# Reading a nanobody interface on a Providencia helix-turn-helix protein

An isoleucine on one of the target's helices stands out at this site, a hydrophobic side chain flanked by glutamate and lysine. The target is a helix-turn-helix domain-containing protein from Providencia, possibly just one domain of it, and the binder is a nanobody.

Target sequence: MKSNIDVSILISNELKKLREKTGLTTKEFSEIIKKKPQQLYRYEKGVNRIDIDTVIIYLRALDILPIDFFEEIDQKIELKKSNERFF

Starting nanobody: QVQLVESGGGLVQAGGSLRLSCAASRRADSLKQMAWFRQAPGKEREFVAKIVLEIGKTTYGDSVKGRFTISRDNAEYLVYLQMDSLKPEDTAVYYCAATKRLIASTSEEYFDYWGQGTQVTVSS

Predicted complex (target, then binder):
Amino acid sequence: MKSNIDVSILISNELKKLREKTGLTTKEFSEIIKKKPQQLYRYEKGVNRIDIDTVIIYLRALDILPIDFFEEIDQKIELKKSNERFF
Amino acid sequence: QVQLVESGGGLVQAGGSLRLSCAASRRADSLKQMAWFRQAPGKEREFVAKIVLEIGKTTYGDSVKGRFTISRDNAEYLVYLQMDSLKPEDTAVYYCAATKRLIASTSEEYFDYWGQGTQVTVSS
């Protein structure tokens, strides 16, 4: 069965949205999480798959509990599955 | 428990300067942003300035931009508000505020910790 959901890309997109809410540029945020700006840019553009350690670092800088974040991710996955079934 | 204590308020003539200080308790190492707000009699509390503590990025309210400067002394858990070219309209109680969150918003609802305020009075 072909997968239409790329969870790594979904996670990176949600992290980018959360960074944008901080009002910090990719460069500024990379300084806080101690990553090179180009590395963070590549994660947010979906060029590189984000690793779980970086997801956790990202969430800690945002003061977001990983369980709350992944509950949101799971809800988005289930919504996408539901929309595919209706079409 | 984060505690914030303001100091440096007082009476000053229009055109003068004042420097406010905000001391955060030693349990403040989890704070991400600190800010100044002010409230004049009969008005709602107004955003003045904020700073992202780890990188020093600043944001200012339109009414104070170019006249006020927020800064931080990381080693002493201190934040300052340098107020230059003071006007009678700057008369208010000035509050230090802080949050553990990184957010763009300058709305007071996003700040979890508050000092008791210090009076600034600018005479004409």

The structures, and every verdict on whether binding rises, falls or holds, come from computation rather than experiment. Numbering is sequential along each chain, not by an antibody scheme. All mutations are in the binder, and each trial modifies the reference, meaning the best design so far.

## CDR3 and the neighboring loops

Trial 1. What happens with arginine in place of Lys57 and glutamate in place of Leu102? Lys57, in CDR2, salt-bridges target Glu28 and hydrogen-bonds to the Gly23 backbone. Leu102, in CDR3, rests on target Thr22, Leu24 and Ile32.

Prediction: The variant ranks far worse, with no reliable pose. Putting a charge on a largely hydrophobic patch is the likelier cause, though neither mutation is tested alone.

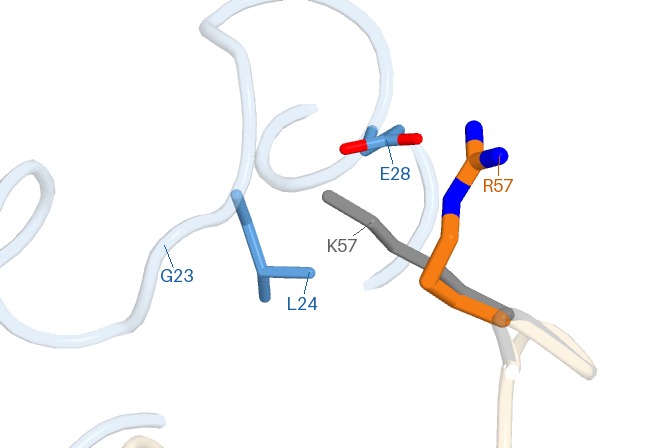
Arginine in place of Lys57, overlaid on the reference pose near Gly23, Leu24 and Glu28, with the old side chain gray, the new one orange and target residues blue. These views use one predicted model apiece and draw its polar contacts as dashes; some don't hold up in repeat predictions, and the text doesn't count them.

Trial 2. How do serine in place of Arg101 and tyrosine in place of Ala104 fare? Arg101 has no stable contact, while Ala104 makes backbone hydrogen bonds with target Lys21 and Thr22.

Prediction: Computed binding goes up, and this becomes the reference. Ser101 hydrogen-bonds to the backbone of target Leu62, and Tyr104 lies against Thr22 while keeping the Lys21 bond. Binder Lys32, Lys100 and Leu102 now reach target Ala61, Asp63 and Phe29, respectively, although Lys57 loses its packing on Glu28. The small serine may let CDR3 settle closer.

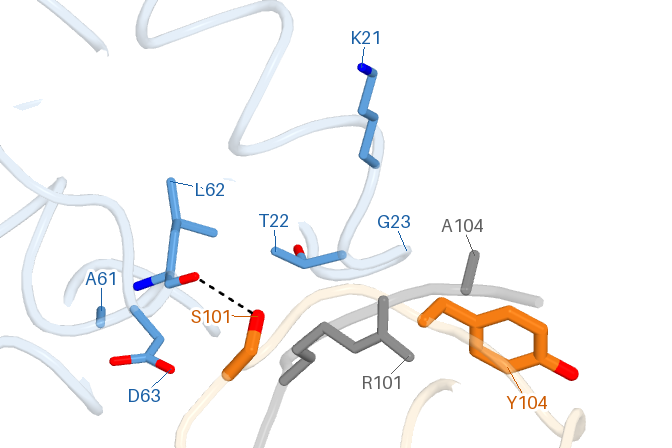
Serine in place of Arg101 and tyrosine in place of Ala104, near target Lys21, Thr22 and Leu62.

Trial 3. What about isoleucine in place of Thr99, glycine in place of Ile103 and proline in place of Tyr104? Thr99 makes no steady contact, Ile103 touches target Lys21 and Leu62, and Tyr104 meets Lys21 and Thr22.

Prediction: Computed binding drops sharply. Ile99 finds no partner, Gly103 only grazes Thr22, and Pro104 touches Thr22 but loses the Lys21 bond. Binder residues 100 and 101 also let go. Glycine has no side chain and proline no backbone NH, which probably unseats the loop.

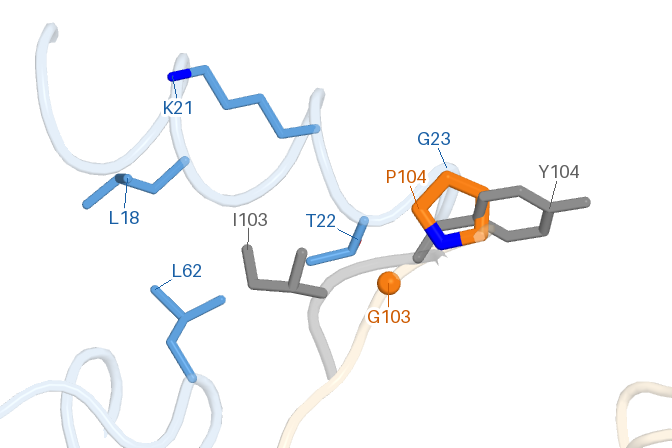
Glycine in place of Ile103 and proline in place of Tyr104, near target Lys21, Thr22 and Leu62.

Trial 4. What follows from phenylalanine in place of Lys32 and alanine in place of Tyr104? Lys32, in CDR1, touches target Ala61, and Tyr104 engages Lys21 and Thr22.

Prediction: This ranks worse. Phe32 touches target Ile32 and Ala61, and Ala104 keeps the tyrosine's partners, so the contacts leave the decline unexplained.

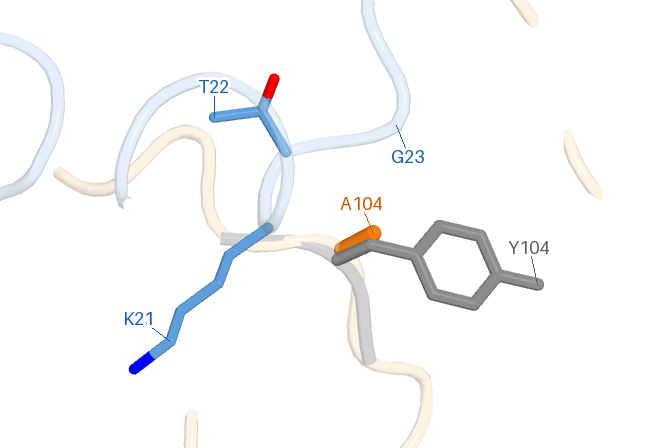
Alanine in place of Tyr104, beside target Lys21, Thr22 and Gly23.

## Around target Ala61 and Asp63

Trial 5. What is the effect of tryptophan in place of Lys32 and glutamine in place of Lys100? The lysines lie against target Ala61 and Asp63, respectively.

Prediction: Computed binding goes far down, and no dependable pose emerges. Tryptophan may be too bulky, and glutamine removes a positive charge beside an aspartate.

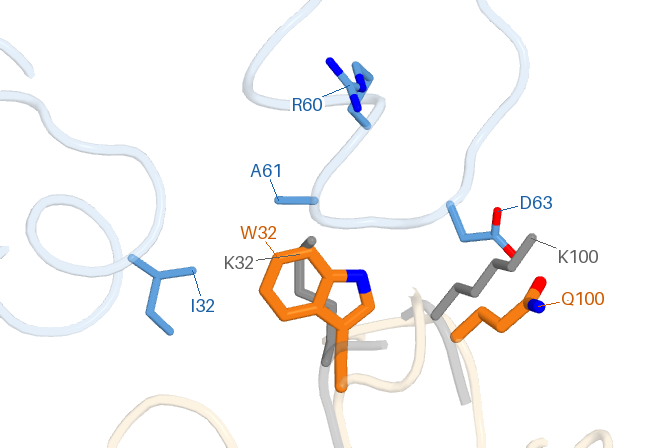
Tryptophan in place of Lys32 and glutamine in place of Lys100, near target Ala61 and Asp63.

Trial 6. How do serine in place of Met34, arginine in place of Lys100 and aspartate in place of Tyr110 compare? Only Lys100 has a steady partner, target Asp63.

Prediction: The design ranks better, and all three mutations carry forward. Arg100 forms a salt bridge with Asp63, while Ser34 and Asp110 make no lasting contact and Ser101 stops packing on Leu62. Arginine's broad charged tip suits a carboxylate, a plausible but unisolated source of the gain.

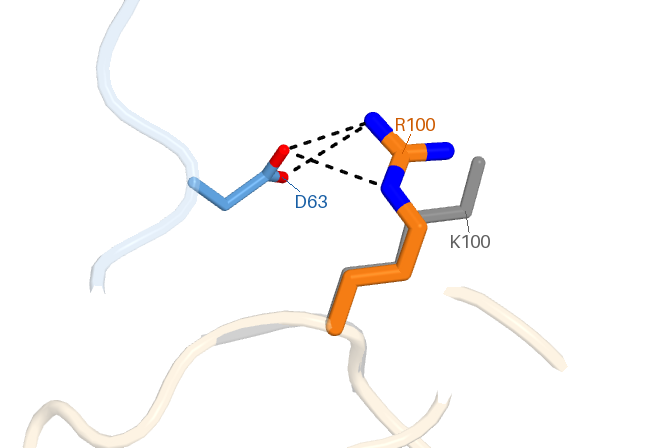
Arginine in place of Lys100, beside target Asp63.

Trial 7. What comes of phenylalanine in place of Lys32 and leucine in place of Ile103? Lys32 now touches target Ile32 and Ala61, and Ile103 touches Lys21 and Leu62.

Prediction: Computed binding is essentially unchanged, so the reference stays. Both replacements keep the same partners; they may each be neutral or may offset one another.

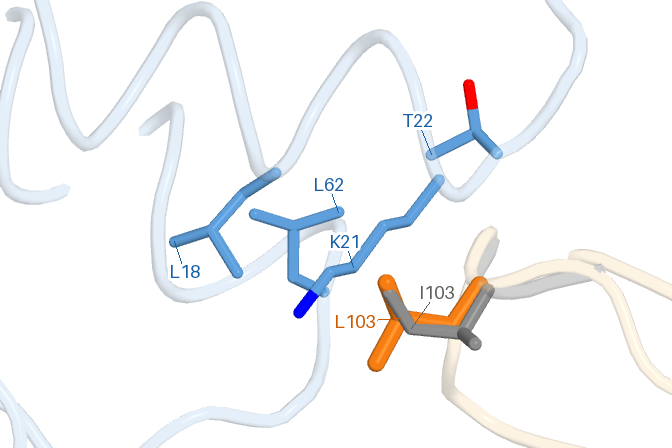
Leucine in place of Ile103, near target Lys21 and Leu62.

## CDR2 and CDR3 across the site

Trial 8. What happens with lysine in place of Ile55, tyrosine in place of Arg100 and asparagine in place of Asp112? Ile55, in CDR2, nestles against target Glu28, Glu31 and Ile32. Arg100 pairs with target Asp63, and Asp112 sits near that like charge.

Prediction: The ranking is far worse, with no credible pose. Lysine might seem suited to the glutamates, but losing a hydrophobic contact and the salt bridge probably outweighs any benefit.

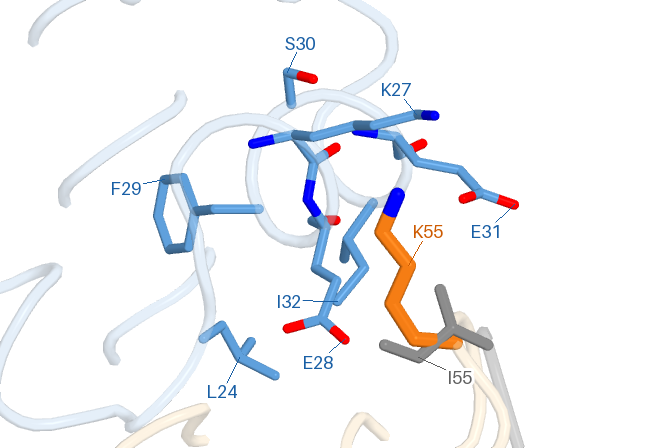
Lysine in place of Ile55, overlaid on the reference pose near target Glu28, Glu31 and Ile32.

Trial 9. How about asparagine in place of Ile55, tryptophan in place of Ser101 and threonine in place of Tyr104? Ile55 covers target Glu28, Glu31 and Ile32, while Ser101 and Tyr104 bond to the backbones of Leu62 and Lys21.

Prediction: Computed binding falls steeply, leaving the pose uncertain. Asparagine is a poor match for target Ile32, and tryptophan could crowd the backbone that serine approaches.

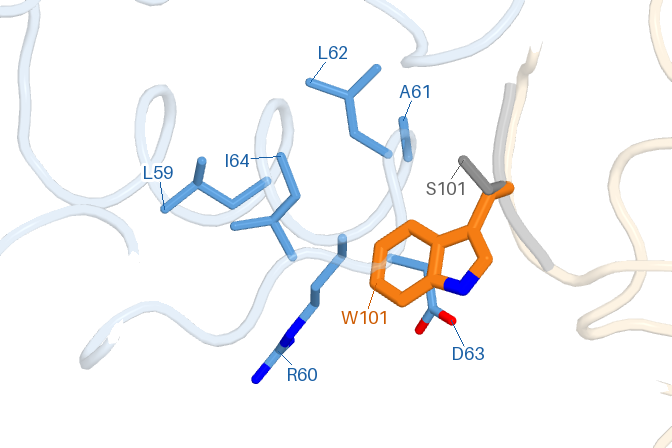
Tryptophan in place of Ser101, overlaid on the reference pose near target Ala61, Leu62 and Asp63.

Trial 10. What do histidine in place of Lys57, lysine in place of Arg100 and glutamine in place of Asp112 do? Lys57 engages target Gly23 and Glu28, Arg100 salt-bridges Asp63, and Asp112 lies close to Asp63.

Prediction: Computed binding goes down. His57 merely brushes Glu28, Lys100 touches Asp63 without a salt bridge, and Gln112 has no steady partner. Relieving the repulsion apparently cannot repay the lost charge pairs.

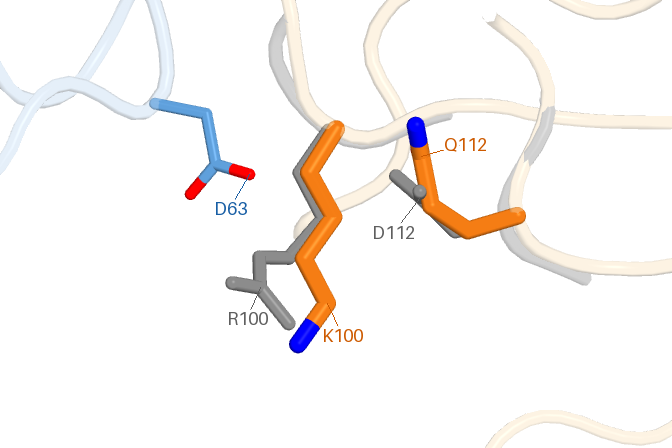
Lysine in place of Arg100 and glutamine in place of Asp112, near target Asp63.

Trial 11. What results from histidine in place of Ile55 and valine in place of Ile103? Ile55 meets target Glu28, Glu31 and Ile32, and Ile103 meets Lys21 and Leu62.

Prediction: This ranks much worse and yields no trustworthy pose. A polar ring and a shorter side chain could each loosen the hydrophobic fit.

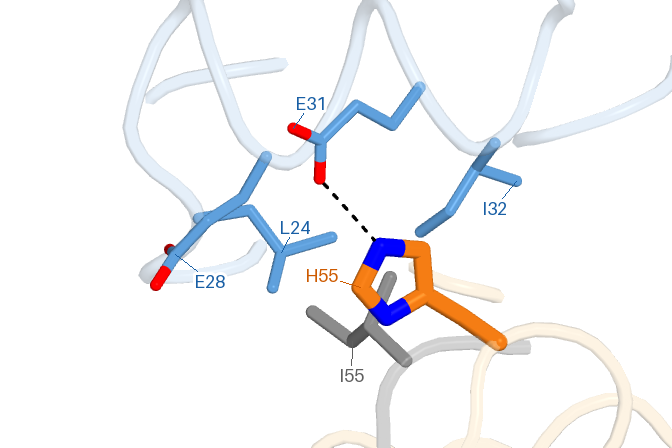
Histidine in place of Ile55, near target Glu28, Glu31 and Ile32.

Trial 12. How do leucine in place of Ile55 and isoleucine in place of Ser101 fare? Ile55 leans on the helix carrying target Ile32, and Ser101 bonds to the Leu62 backbone.

Prediction: Computed binding goes far down, with no settled pose. Leucine preserves hydrophobicity, so either shape matters at 55 or the larger side chain lacking a hydroxyl at 101 is responsible.

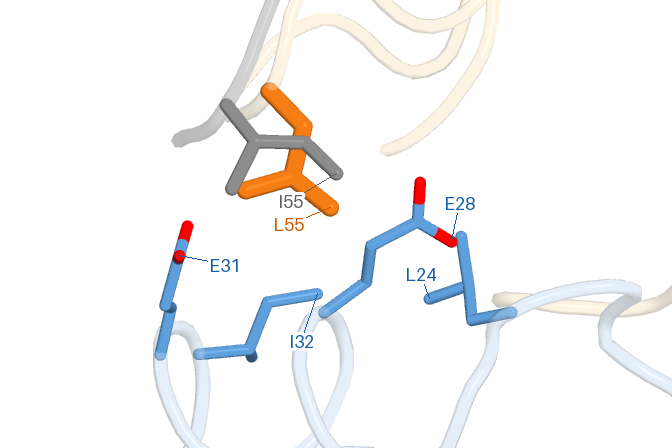
Leucine in place of Ile55, near target Leu24, Glu28 and Ile32.

## The hydrophobic patch and its rim

Trial 13. What about alanine in place of Glu54, arginine in place of Ser101 and tyrosine in place of Leu102? Glu54 touches target Ile32 and salt-bridges Lys34, and Ser101 bonds to Leu62. Leu102 contacts target Thr22, Leu24, Phe29, Ile32 and Ala61, with a backbone hydrogen bond to Ala61.

Prediction: The variant ranks far worse. Ala54 scarcely reaches Ile32, Arg101 has no stable contact, and Tyr102 loses Phe29 and Ala61. Binder Tyr104 gains contacts at Thr22 and Gly23 while Lys32, Arg100 and Ile103 lose some, suggesting that the larger side chains displace CDR3.

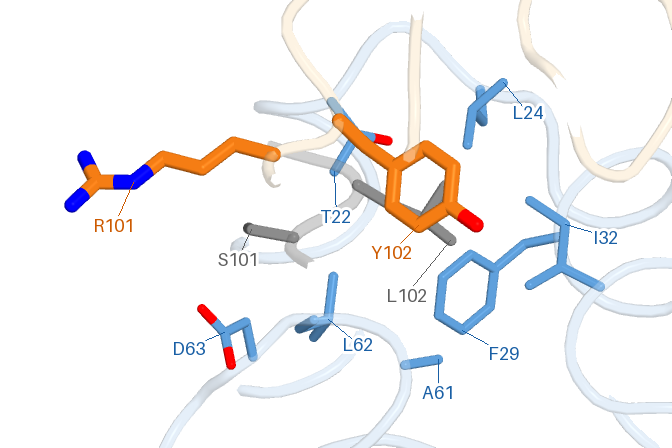
Arginine in place of Ser101 and tyrosine in place of Leu102, near target Leu24, Phe29, Ile32 and Leu62.

Trial 14. What follows from proline in place of Ile55 and leucine in place of Ser101? Ile55 sits on target Glu28, Glu31 and Ile32, and Ser101 bonds to Leu62.

Prediction: Computed binding plunges, and the binder cannot be placed reliably. Proline may distort CDR2, and leucine cannot supply serine's side-chain hydrogen bond.

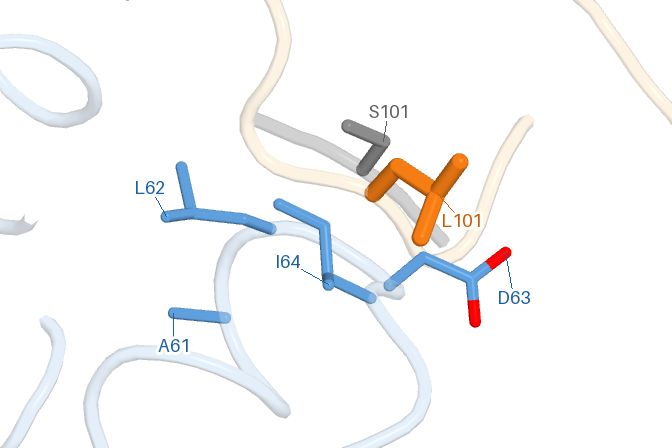
Leucine in place of Ser101, overlaid on the reference pose near target Leu62 and Asp63.

Trial 15. What happens with valine in place of Leu102 and tryptophan in place of Ile103? Leu102 fills the patch around target Leu24, Phe29 and Ile32, and Ile103 touches Lys21 and Leu62.

Prediction: It ranks much worse, without a convincing pose. Valine may be too short and tryptophan too large, although both are hydrophobic.

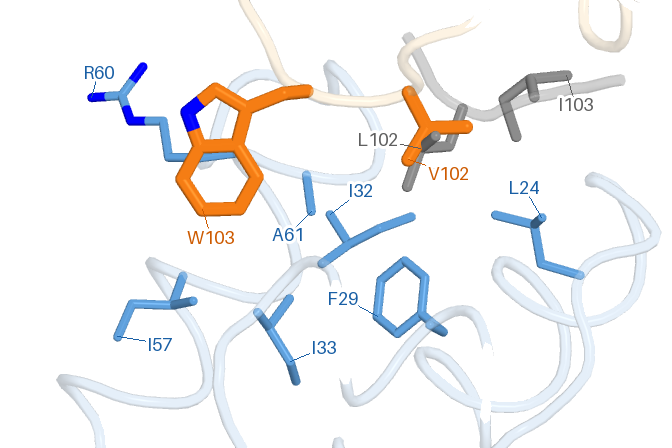
Valine in place of Leu102 and tryptophan in place of Ile103, near target Leu24, Phe29 and Ile32.

Trial 16. How do isoleucine in place of Leu31 and leucine in place of Ile103 compare? Leu31, in CDR1, makes no steady contact, and Ile103 touches target Lys21 and Leu62.

Prediction: Computed binding goes up, and both mutations are kept. Ile31 has no steady partner and Leu103 keeps the same ones, so the contacts do not explain the gain. Since Leu103 brought no net change in trial 7, either Ile31 helps indirectly or Phe32 masked a benefit there.

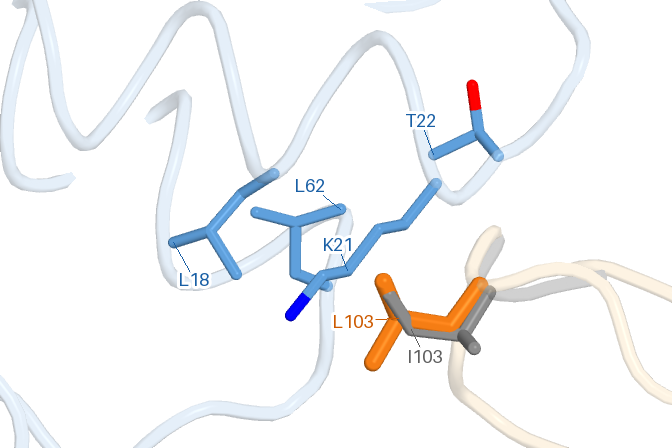
Leucine in place of Ile103, near target Leu18, Lys21 and Leu62.

## What the target wants

The design from trial 16 is the best overall and ranks far better than the start, with a confidently predicted interface. It carries Ile31, Ser34, Arg100, Ser101, Leu103, Tyr104 and Asp110.

Final nanobody: QVQLVESGGGLVQAGGSLRLSCAASRRADSIKQSAWFRQAPGKEREFVAKIVLEIGKTTYGDSVKGRFTISRDNAEYLVYLQMDSLKPEDTAVYYCAATRSLLYSTSEEDFDYWGQGTQVTVSS

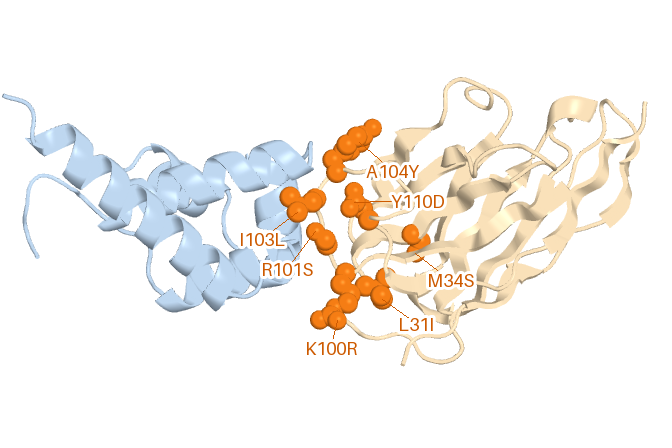
The final complex, with the target pale blue, the binder pale orange and side chains that differ from the start as orange spheres.

The predictions favor aliphatic side chains at the center: binder Leu102 on target Leu24, Phe29 and Ile32, binder Ile55 against the Ile32 helix, and leucine or isoleucine at 103 against Lys21 and Leu62. They favor a small hydrogen-bonding serine at 101, and tyrosine at 104 with its backbone free to pair with target Lys21. At the rim they favor complementary charges, with binder Glu54, Lys57 and Arg100 facing target Lys34, Glu28 and Asp63.

Mutations always came in groups, so the cautions apply to combinations. The predictions argue against replacing Ile55 or Leu102, adding bulk at 101, greatly changing the size of 103, putting proline at 104 and giving up the salt bridges.